Mutating a minibinder against ureidoglycolate hydrolase

The target was ureidoglycolate hydrolase from Synechococcales.

Target sequence: MIEHQPLQAGSLLDPRLEACGTALREVDDMTLPGEHDAELSFGPGTLRYYVMRIPRRPLRIAAMTRHLNATQCLSSAEARSFWLLLAPPDTKGPVLDASAAWLLRIEAGEGIKLHLGTWHAGPLFDADSASFFNLELSDTNQNDHETLKLNRSIAVELN

Starting binder: MIIEKVYEFPSSEPFYAVALIMKASEEAAVQGDPGEVARVKSHEREDEGGITRLTVRVEIRERR

Predicted starting complex, target first:
């Protein structure tokens, strides 16, 4: 029997992030635009930028979600750390390979832009509920929301 | 195939709706065969007596 330990988080400096998204980190006001800025791409429709409140979610993940038409952006509205389970958009197969998934920790004052098609689960956090600045399309959760199961569930630790 | 999930929550806590819609999608994906994805087709709310009844319809279909 194969026994899998709970995933430990990487940071926004983790090299696996490049395939999944772009870190949003503070820069000095005079910093020139550069390759580290998040490049946003949205399909047709109305952008929606709002504060999303959600309840605590399970720390054992059996499926992941992607958006093909929105480079969704997330950051805490509460000055708290949060986590996302991520896998690259080019992950193939009839189910998601759990070995391709990894856990990202995002600190207060930081955020993430997900690439189009990045598989994700979250936000995860250690509280009864939490709020997030969320940039997407107004119809993302109706027309651009695909969920695919993992080949095994993944336990994570929030640390 | 379309499957239907029904949930109830206090109407005073409407923020549960998005989490339950995501839960419905995840449960449907687990229920499908390899090569299938889940997508939310519709969701409806009915409020009665301080309780919201949320119905989520999820399509399970072949991944393109």
């Amino acid at each position: 029997m194969i026994e899998h330990q709970p995933l430990q988080a990487g940071s926004l400096l983790d090299p696996r992030l490049e395939a999944c998204g772009t870190a949003l980190r503070e820069v000095d006001d005079m910093t020139l635009p550069g390759e580290h800025d998040a490049e946003l791409s949205f399909g047709p429709g109305t952008l929606r930028y709002y504060v999303m409140r959600i309840p605590r979610r399970p720390l054992r993940i059996a499926a992941m979600t992607r958006h093909l038409n929105a480079t969704q952006c997330l950051s805490s509205a509460e000055a708290r750390s949060f986590w996302l389970l991520l896998a690259p958009p080019d992950t193939k197969g009839p189910v998601l390979d759990a070995s391709a998934a990894w856990l990202l920790r995002i600190e207060a004052g930081e955020g993430i832009k997900l690439h189009l098609g990045t598989w994700h689960a979250g936000p995860l956090f250690d509280a009864d509920s939490a709020s997030f600045f969320n940039l997407e399309l107004s119809d993302t959760n109706q027309n651009d929301h695909e969920t695919l199961k993992l080949n095994r569930s993944i336990a994570v630790e929030l640390n | 195939m379309i499957i239907e999930k029904v949930y109830e929550f206090p109407s005073s806590e409407p923020f549960y709706a998005v989490a339950l819609i995501m839960k419905a999608s995840e449960e449907a994906a687990v229920q499908g065969d390899p090569g299938e994805v889940a997508r939310v087709k519709s969701h409806e709310r009915e409020d009665e007596g301080g309780i919201t009844r949320l119905t989520v319809r999820v399509e399970i279909r072949e991944r393109r």

All structures and binding outcomes here were predicted from modeled complexes of target and binder, not measured.

The first trial made the mutation E26M in the binder's helix, and there was reason to expect weaker binding. Glu26 had formed a salt bridge with Arg57 in a target loop and rested against the target's Ala63. Methionine still reached Ala63 but had no charge to offer the arginine, which probably explained the loss. The starting design remained the template, the best design so far, on which the next trial was built and against which it was judged.

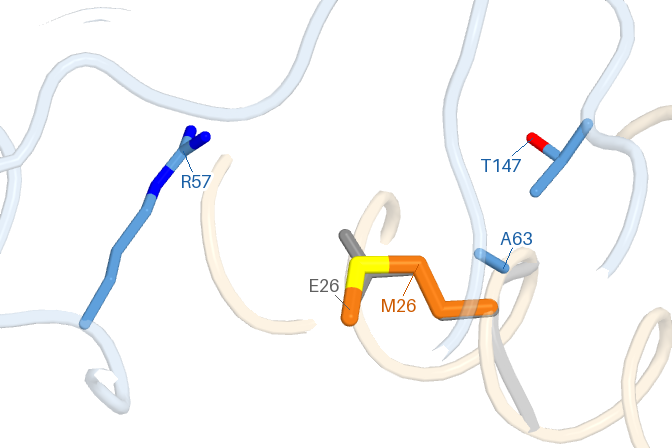
E26M near target Arg57, Ala63 and Thr147, with the old side chain in gray, the new one in orange and target residues in blue. Dashes in these pictures mark polar contacts in a single prediction; the text counts only contacts that most of the models share.

If I had to sum up the prediction for the helix mutation M22Q in a word, it would be better. Met22 had only grazed the target's Arg57 and His145, whereas glutamine made hydrogen bonds to Thr65 and His145 in the target's strands. An amide can both donate and accept hydrogen bonds, which seemed to suit this polar patch. Although the binder's Val30 lost contact with target Ala62, M22Q entered the template.

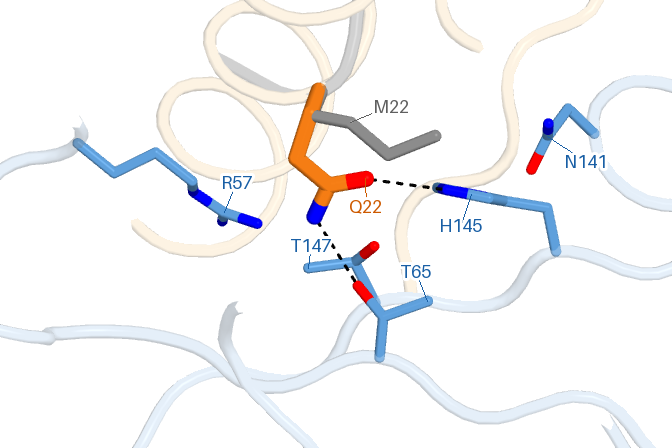
M22Q with target Arg57, Thr65 and His145.

The predicted effect of G32M, in a binder loop, was neutral. The backbone hydrogen bond to target Lys149 survived, and methionine added a contact with target Leu148, while contacts shifted along the binder's helix. Touching more of the target did not by itself improve the design, and Gly32 stayed.

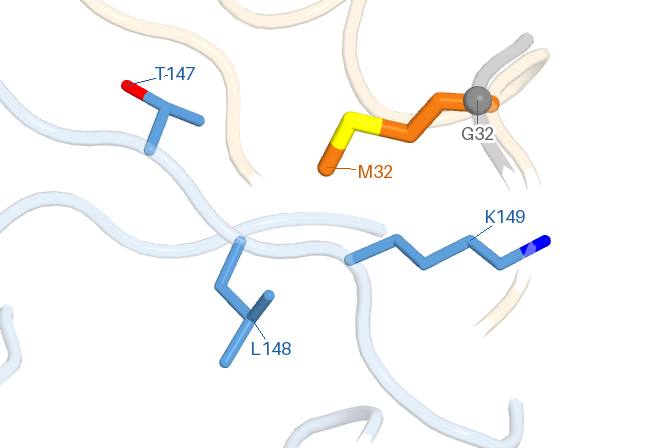
G32M beside target Thr147, Leu148 and Lys149.

The next trial returned to the helix with Q22R, which was expected to weaken binding. Arginine gave up the hydrogen bonds to target Thr65 and His145 and lay against target Arg57. Trading well-matched polar partners for a neighbor of the same positive charge was the likely cost. The template kept Gln22.

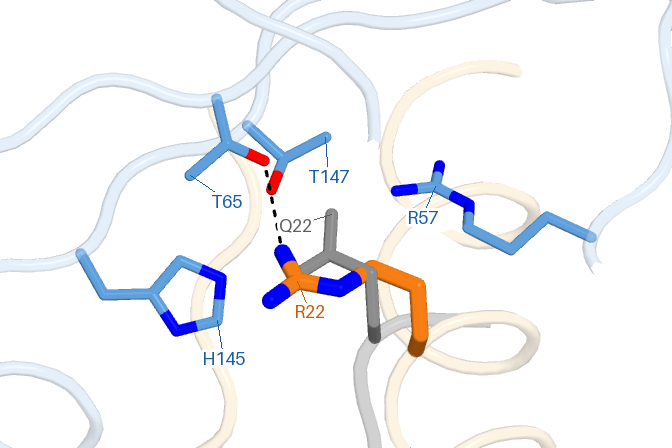
Q22R with target Arg57, Thr65 and His145.

In a word, the prediction for F15Y, early in the helix, was neutral. Phe15 had lain against the target's Arg53, Ile54, Pro55 and Ser129, and tyrosine kept all but Ile54. Its extra hydroxyl found no hydrogen bond on the target, and the mutation was not adopted in this trial.

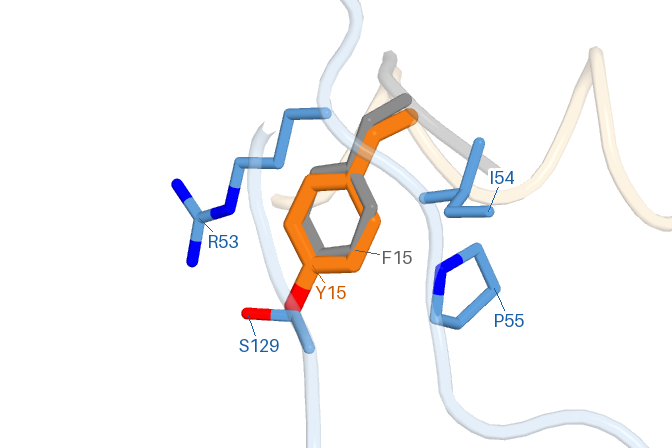
F15Y with target Arg53, Ile54, Pro55 and Ser129.

For E36I, in the binder's second strand, the computed effect on binding was neutral. Both glutamate and isoleucine merely brushed the target's Pro94 and Leu148, so the added hydrophobic surface probably had little to cover. Elsewhere, binder Val30 regained target Ala62, and binder Val40 made a backbone hydrogen bond with target His145, without evident benefit. The template was unchanged.

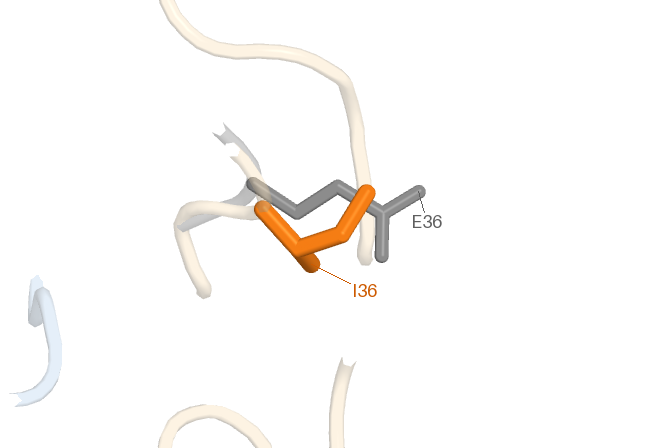
E36I, with no target residue near enough to be drawn.

There was reason to expect that V37R, one step along that strand, made binding neither stronger nor weaker. Arginine kept valine's contact with target Leu148, reached target Trp119 and formed a salt bridge with target Glu146. It also came close to the target's Arg66, so repulsion may have offset the attraction. Val37 was retained.

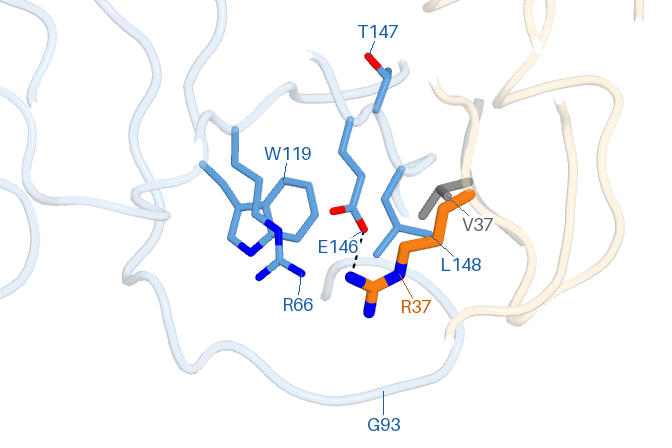
V37R among target Arg66, Trp119, Glu146 and Leu148.

Summing up the prediction for A38N, in the same strand, took two words: far worse. Both alanine and asparagine paired backbone to backbone with target Thr147, and the only contact lost was between binder Arg39 and target Glu146. That hardly explained so large a drop. Perhaps a bigger, polar side chain fitted poorly where the two strands met. Ala38 stayed.

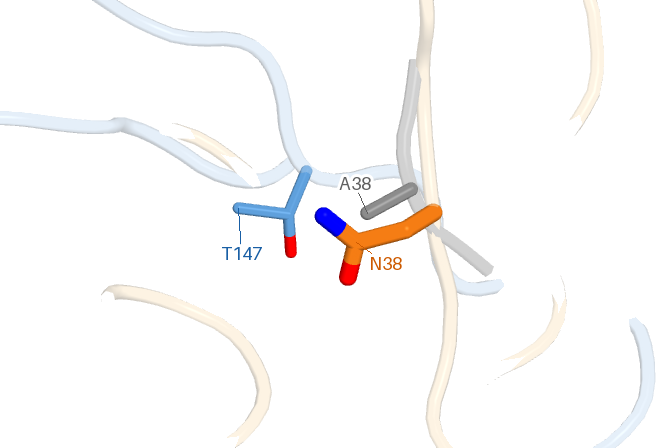
A38N next to target Thr147.

The helix mutation S25G had a neutral effect on predicted binding. Serine's hydrogen bond to target Thr147 disappeared, leaving glycine scarcely in contact, while binder Gln22 gained a hydrogen bond to target Arg57. Either the serine's bond was worth little or the rearrangement made up for it. The template kept Ser25.

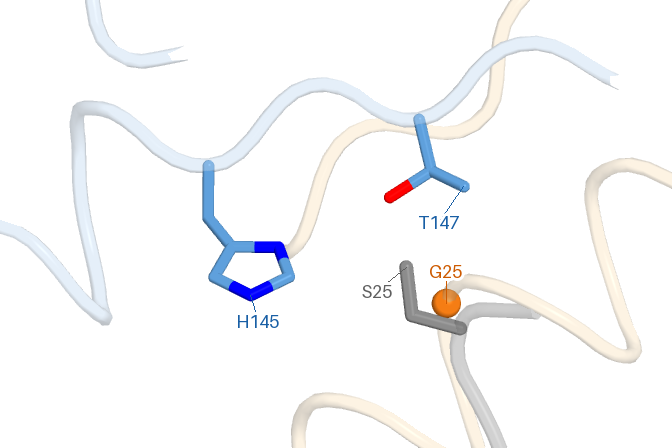
S25G with target His145 and Thr147.

Q22M, S25V, G32A and E62K were tried together and were expected to leave binding about the same. In the helix, Met22 exchanged glutamine's hydrogen bonds for nonpolar contact with target Ile54 and Pro55, and Val25 leaned on target Thr147 without a hydrogen bond. Ala32 preserved the loop's backbone bond to target Lys149, while position 62, in the third strand, had no lasting contact before or after. Since methionine alone had fared worse than glutamine, the other mutations may have compensated, but none was carried forward.

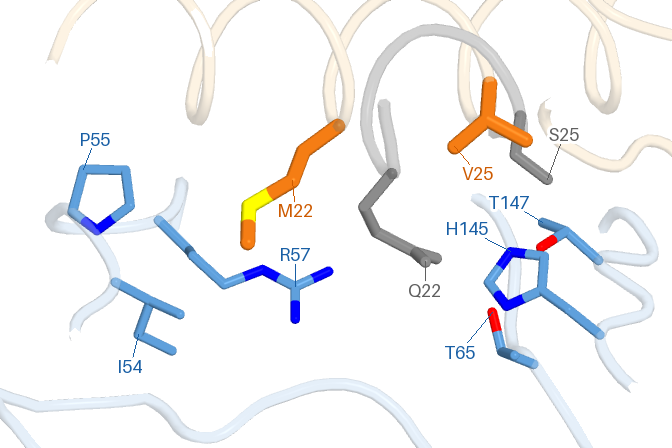
Q22M and S25V with target Ile54, Pro55, Thr65, His145 and Thr147.

If I had to sum up the prediction for A29W, in the helix, it would be far worse. Ala29 had nestled against the target's Thr147 and Leu148. With tryptophan, the binder could not be placed reliably on the target, so no new contacts could be trusted. The large ring probably did not fit a space suited to a methyl group, and Ala29 was kept.

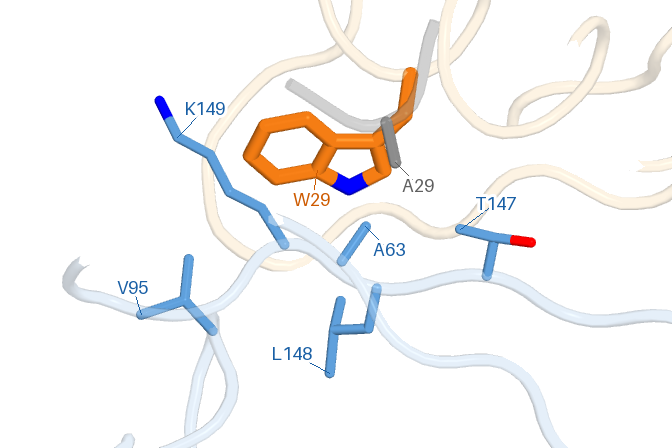
A29W with target Ala63, Val95, Thr147, Leu148 and Lys149.

The modeled effect of F15L was neutral for binding. Leucine held on to target Arg53 and Pro55 but not Ile54 or Ser129. Other contacts shifted too, including the loss of binder Gln22's hydrogen bond to target Thr65. This helix position apparently did not require an aromatic ring, but leucine offered no advantage and was dropped.

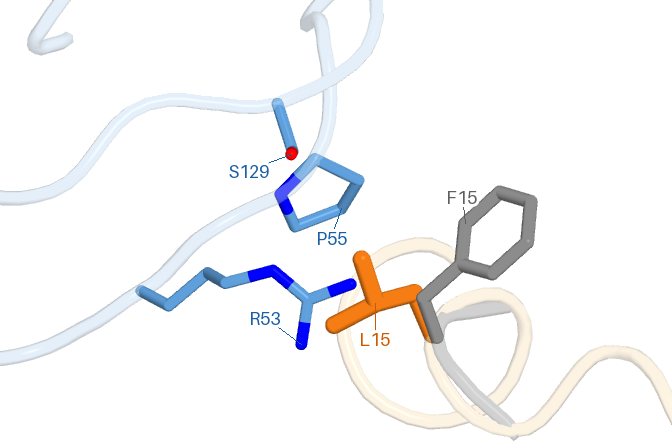
F15L, with the old binder laid onto the new pose, near target Arg53, Pro55 and Ser129.

There was reason to expect that V40I, in the second strand, made binding stronger. Valine had only skimmed the target's Asn141, Gln142 and His145. Isoleucine, one carbon larger and similarly suited to a strand, settled against Asn141 and His145 and paired with the His145 backbone. That backbone bond had also appeared in neutral trials, so the closer side-chain fit seemed the likelier cause. V40I joined the template, although binder Ser25 lost its hydrogen bond to target Thr147.

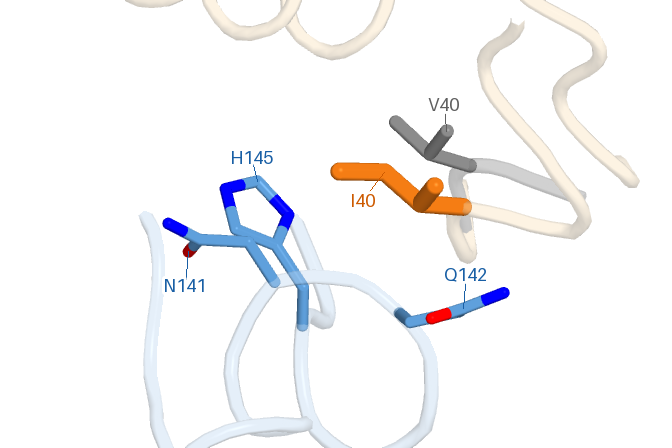
V40I with target Asn141, Gln142 and His145.

Put briefly, the prediction for S25A, A38S, K41R and R63A together was far worse. Arg63, in the binder's tail, had hydrogen bonded to the backbone of target Thr91 and Gly93 despite lying near target Arg66, and alanine lost those bonds. Binder Ser38 kept its pairing with target Thr147, but binder Ile40 lost its pairing with target His145. Binder positions 25 and 41 had little contact either way. R63A and A38S were both plausible causes, though neither was isolated, and the set was discarded.

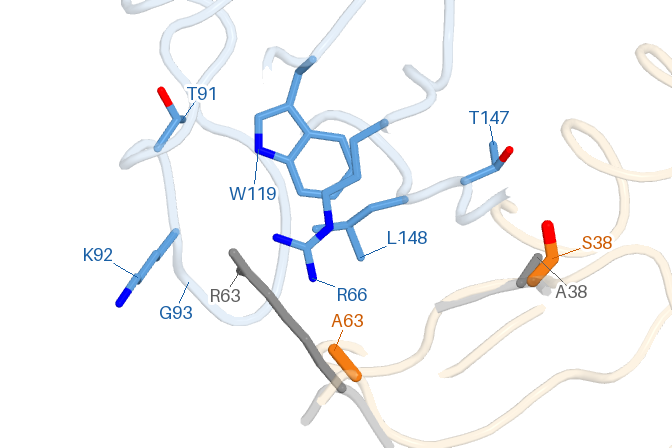
R63A and A38S with target Arg66, Thr91, Gly93 and Thr147.

For A29M, the predicted effect on binding was strongly unfavorable. Methionine kept alanine's contact with target Thr147, lost target Leu148, and gained both contact and a backbone hydrogen bond with target Lys149. Farther along the helix, binder Phe15 came away from target Arg53, Ile54 and Pro55. As with tryptophan, bulk at position 29 probably kept the helix from seating well. Ala29 remained.

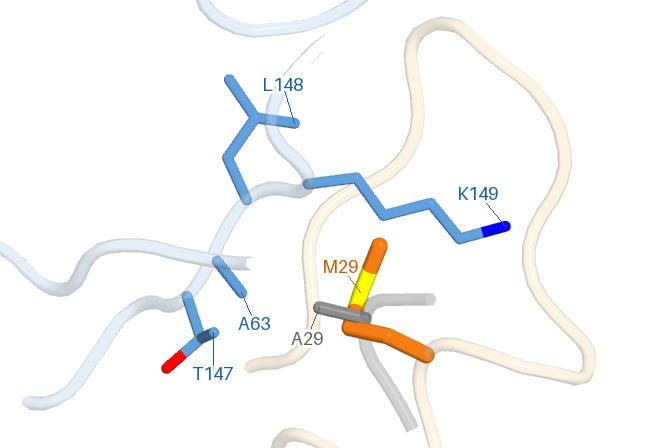
A29M with target Ala63, Thr147, Leu148 and Lys149.

The helix mutation Y16L was expected to make binding neither stronger nor weaker. Leucine rested on target Pro55 as tyrosine had, and no other contact changed. A nonpolar surface against the proline ring seemed sufficient, and the template was left as it was.

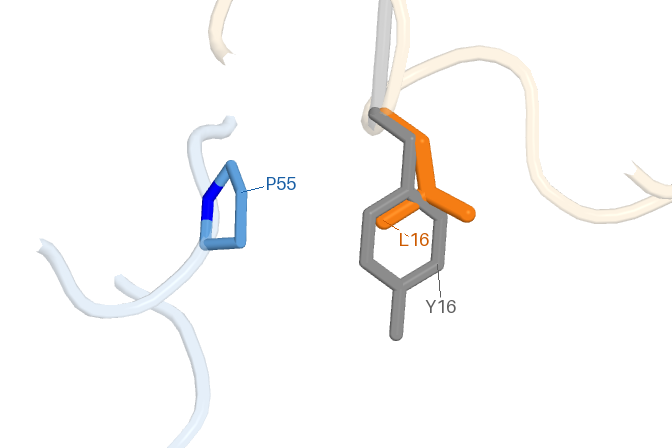
Y16L beside target Pro55.

A short verdict on A29S, D33N, G35A and A38V combined would be far worse predicted binding. In the template, Ala29 and Ala38 had met the target strand around Thr147, while in the binder's loop Gly35 had bonded to the backbone of target Pro94 and Asp33 had brushed target Lys149. The mutant had no dependable modeled position, so contacts could not identify a cause. Crowding at the alanines or strain from replacing glycine were both possible. None of these mutations was kept.

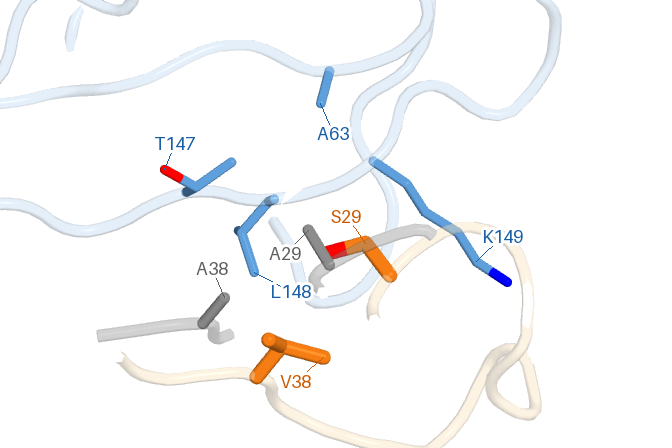
A29S and A38V with target Ala63, Thr147, Leu148 and Lys149.

The joint effect of F15Y, Y16L, V18L and E62P was predicted to be favorable for binding. In the helix, Leu18 reached target Met52 where valine had met target Ile54. Binder Tyr15 kept target Arg53 and Pro55 but lost Ile54, and binder Leu16 stayed on Pro55. Pro62 of the binder made no steady contact, while its His43 gained a hydrogen bond to the backbone of target Asn141. F15Y and Y16L had each been neutral alone, hinting at a better hydrophobic fit from Leu18 or stiffening by Pro62, but no single mutation could be credited. All four were adopted.

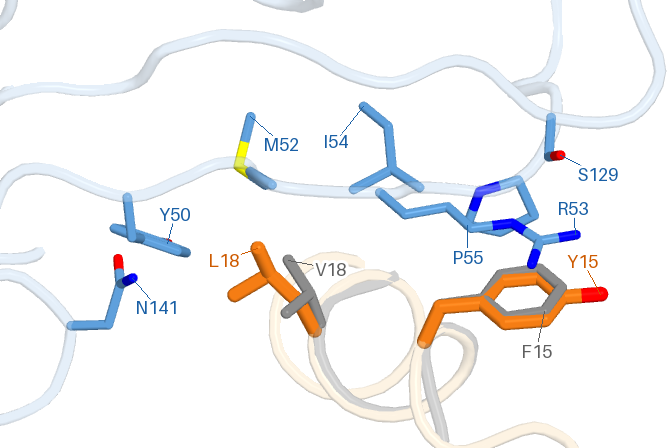
F15Y and V18L with target Met52, Arg53, Ile54 and Pro55.

The best design overall carried F15Y, Y16L, V18L, M22Q, V40I and E62P. It was predicted to bind far better than the starting design, and its interface was modeled with confidence.

Final binder: MIIEKVYEFPSSEPYLALALIQKASEEAAVQGDPGEVARIKSHEREDEGGITRLTVRVEIRPRR

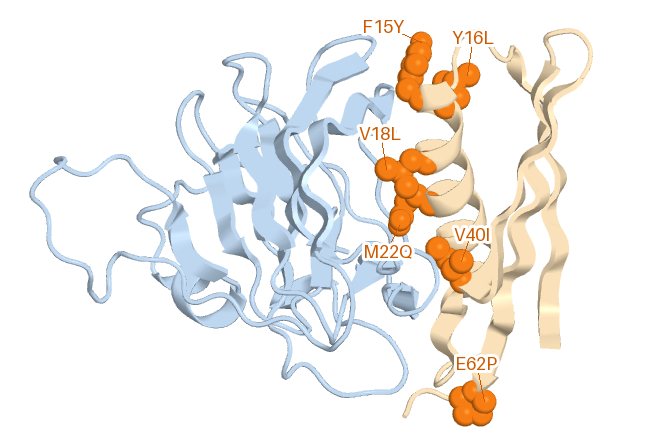
The whole final complex, with the target in pale blue, the binder in pale orange and side chains that differ from the start as orange spheres.

The predictions favored a binder that lay closely along the target strand from His145 to Lys149, held by backbone hydrogen bonds from binder Gly32, Ala38 and Ile40, with binder Gly35 bonded to target Pro94 nearby. Alanine was the preferred residue among those tried at binder positions 29 and 38, whereas position 40 benefited from the extra reach of isoleucine.

On the binder's helix, they favored glutamine at 22 for target Thr65 and His145, and a negative charge at 26 for target Arg57. Binder positions 15, 16 and 18 covered the target from Met52 to Pro55 with largely hydrophobic side chains. Either an aromatic residue or leucine served at 15 and 16, and the best design had leucine at 18. It also kept binder Arg39 paired with target Glu146 and binder Arg63 bonded to the target loop at Thr91 and Gly93, though neither arginine was tested alone.

Above all, the predictions argued against enlarging binder positions 29 or 38, since every trial that did so fared far worse. They also disfavored removing the charge at 26 or putting a positive one at 22, beside target Arg57. Larger side chains at binder positions 32 and 37 brought extra contacts but no predicted gain.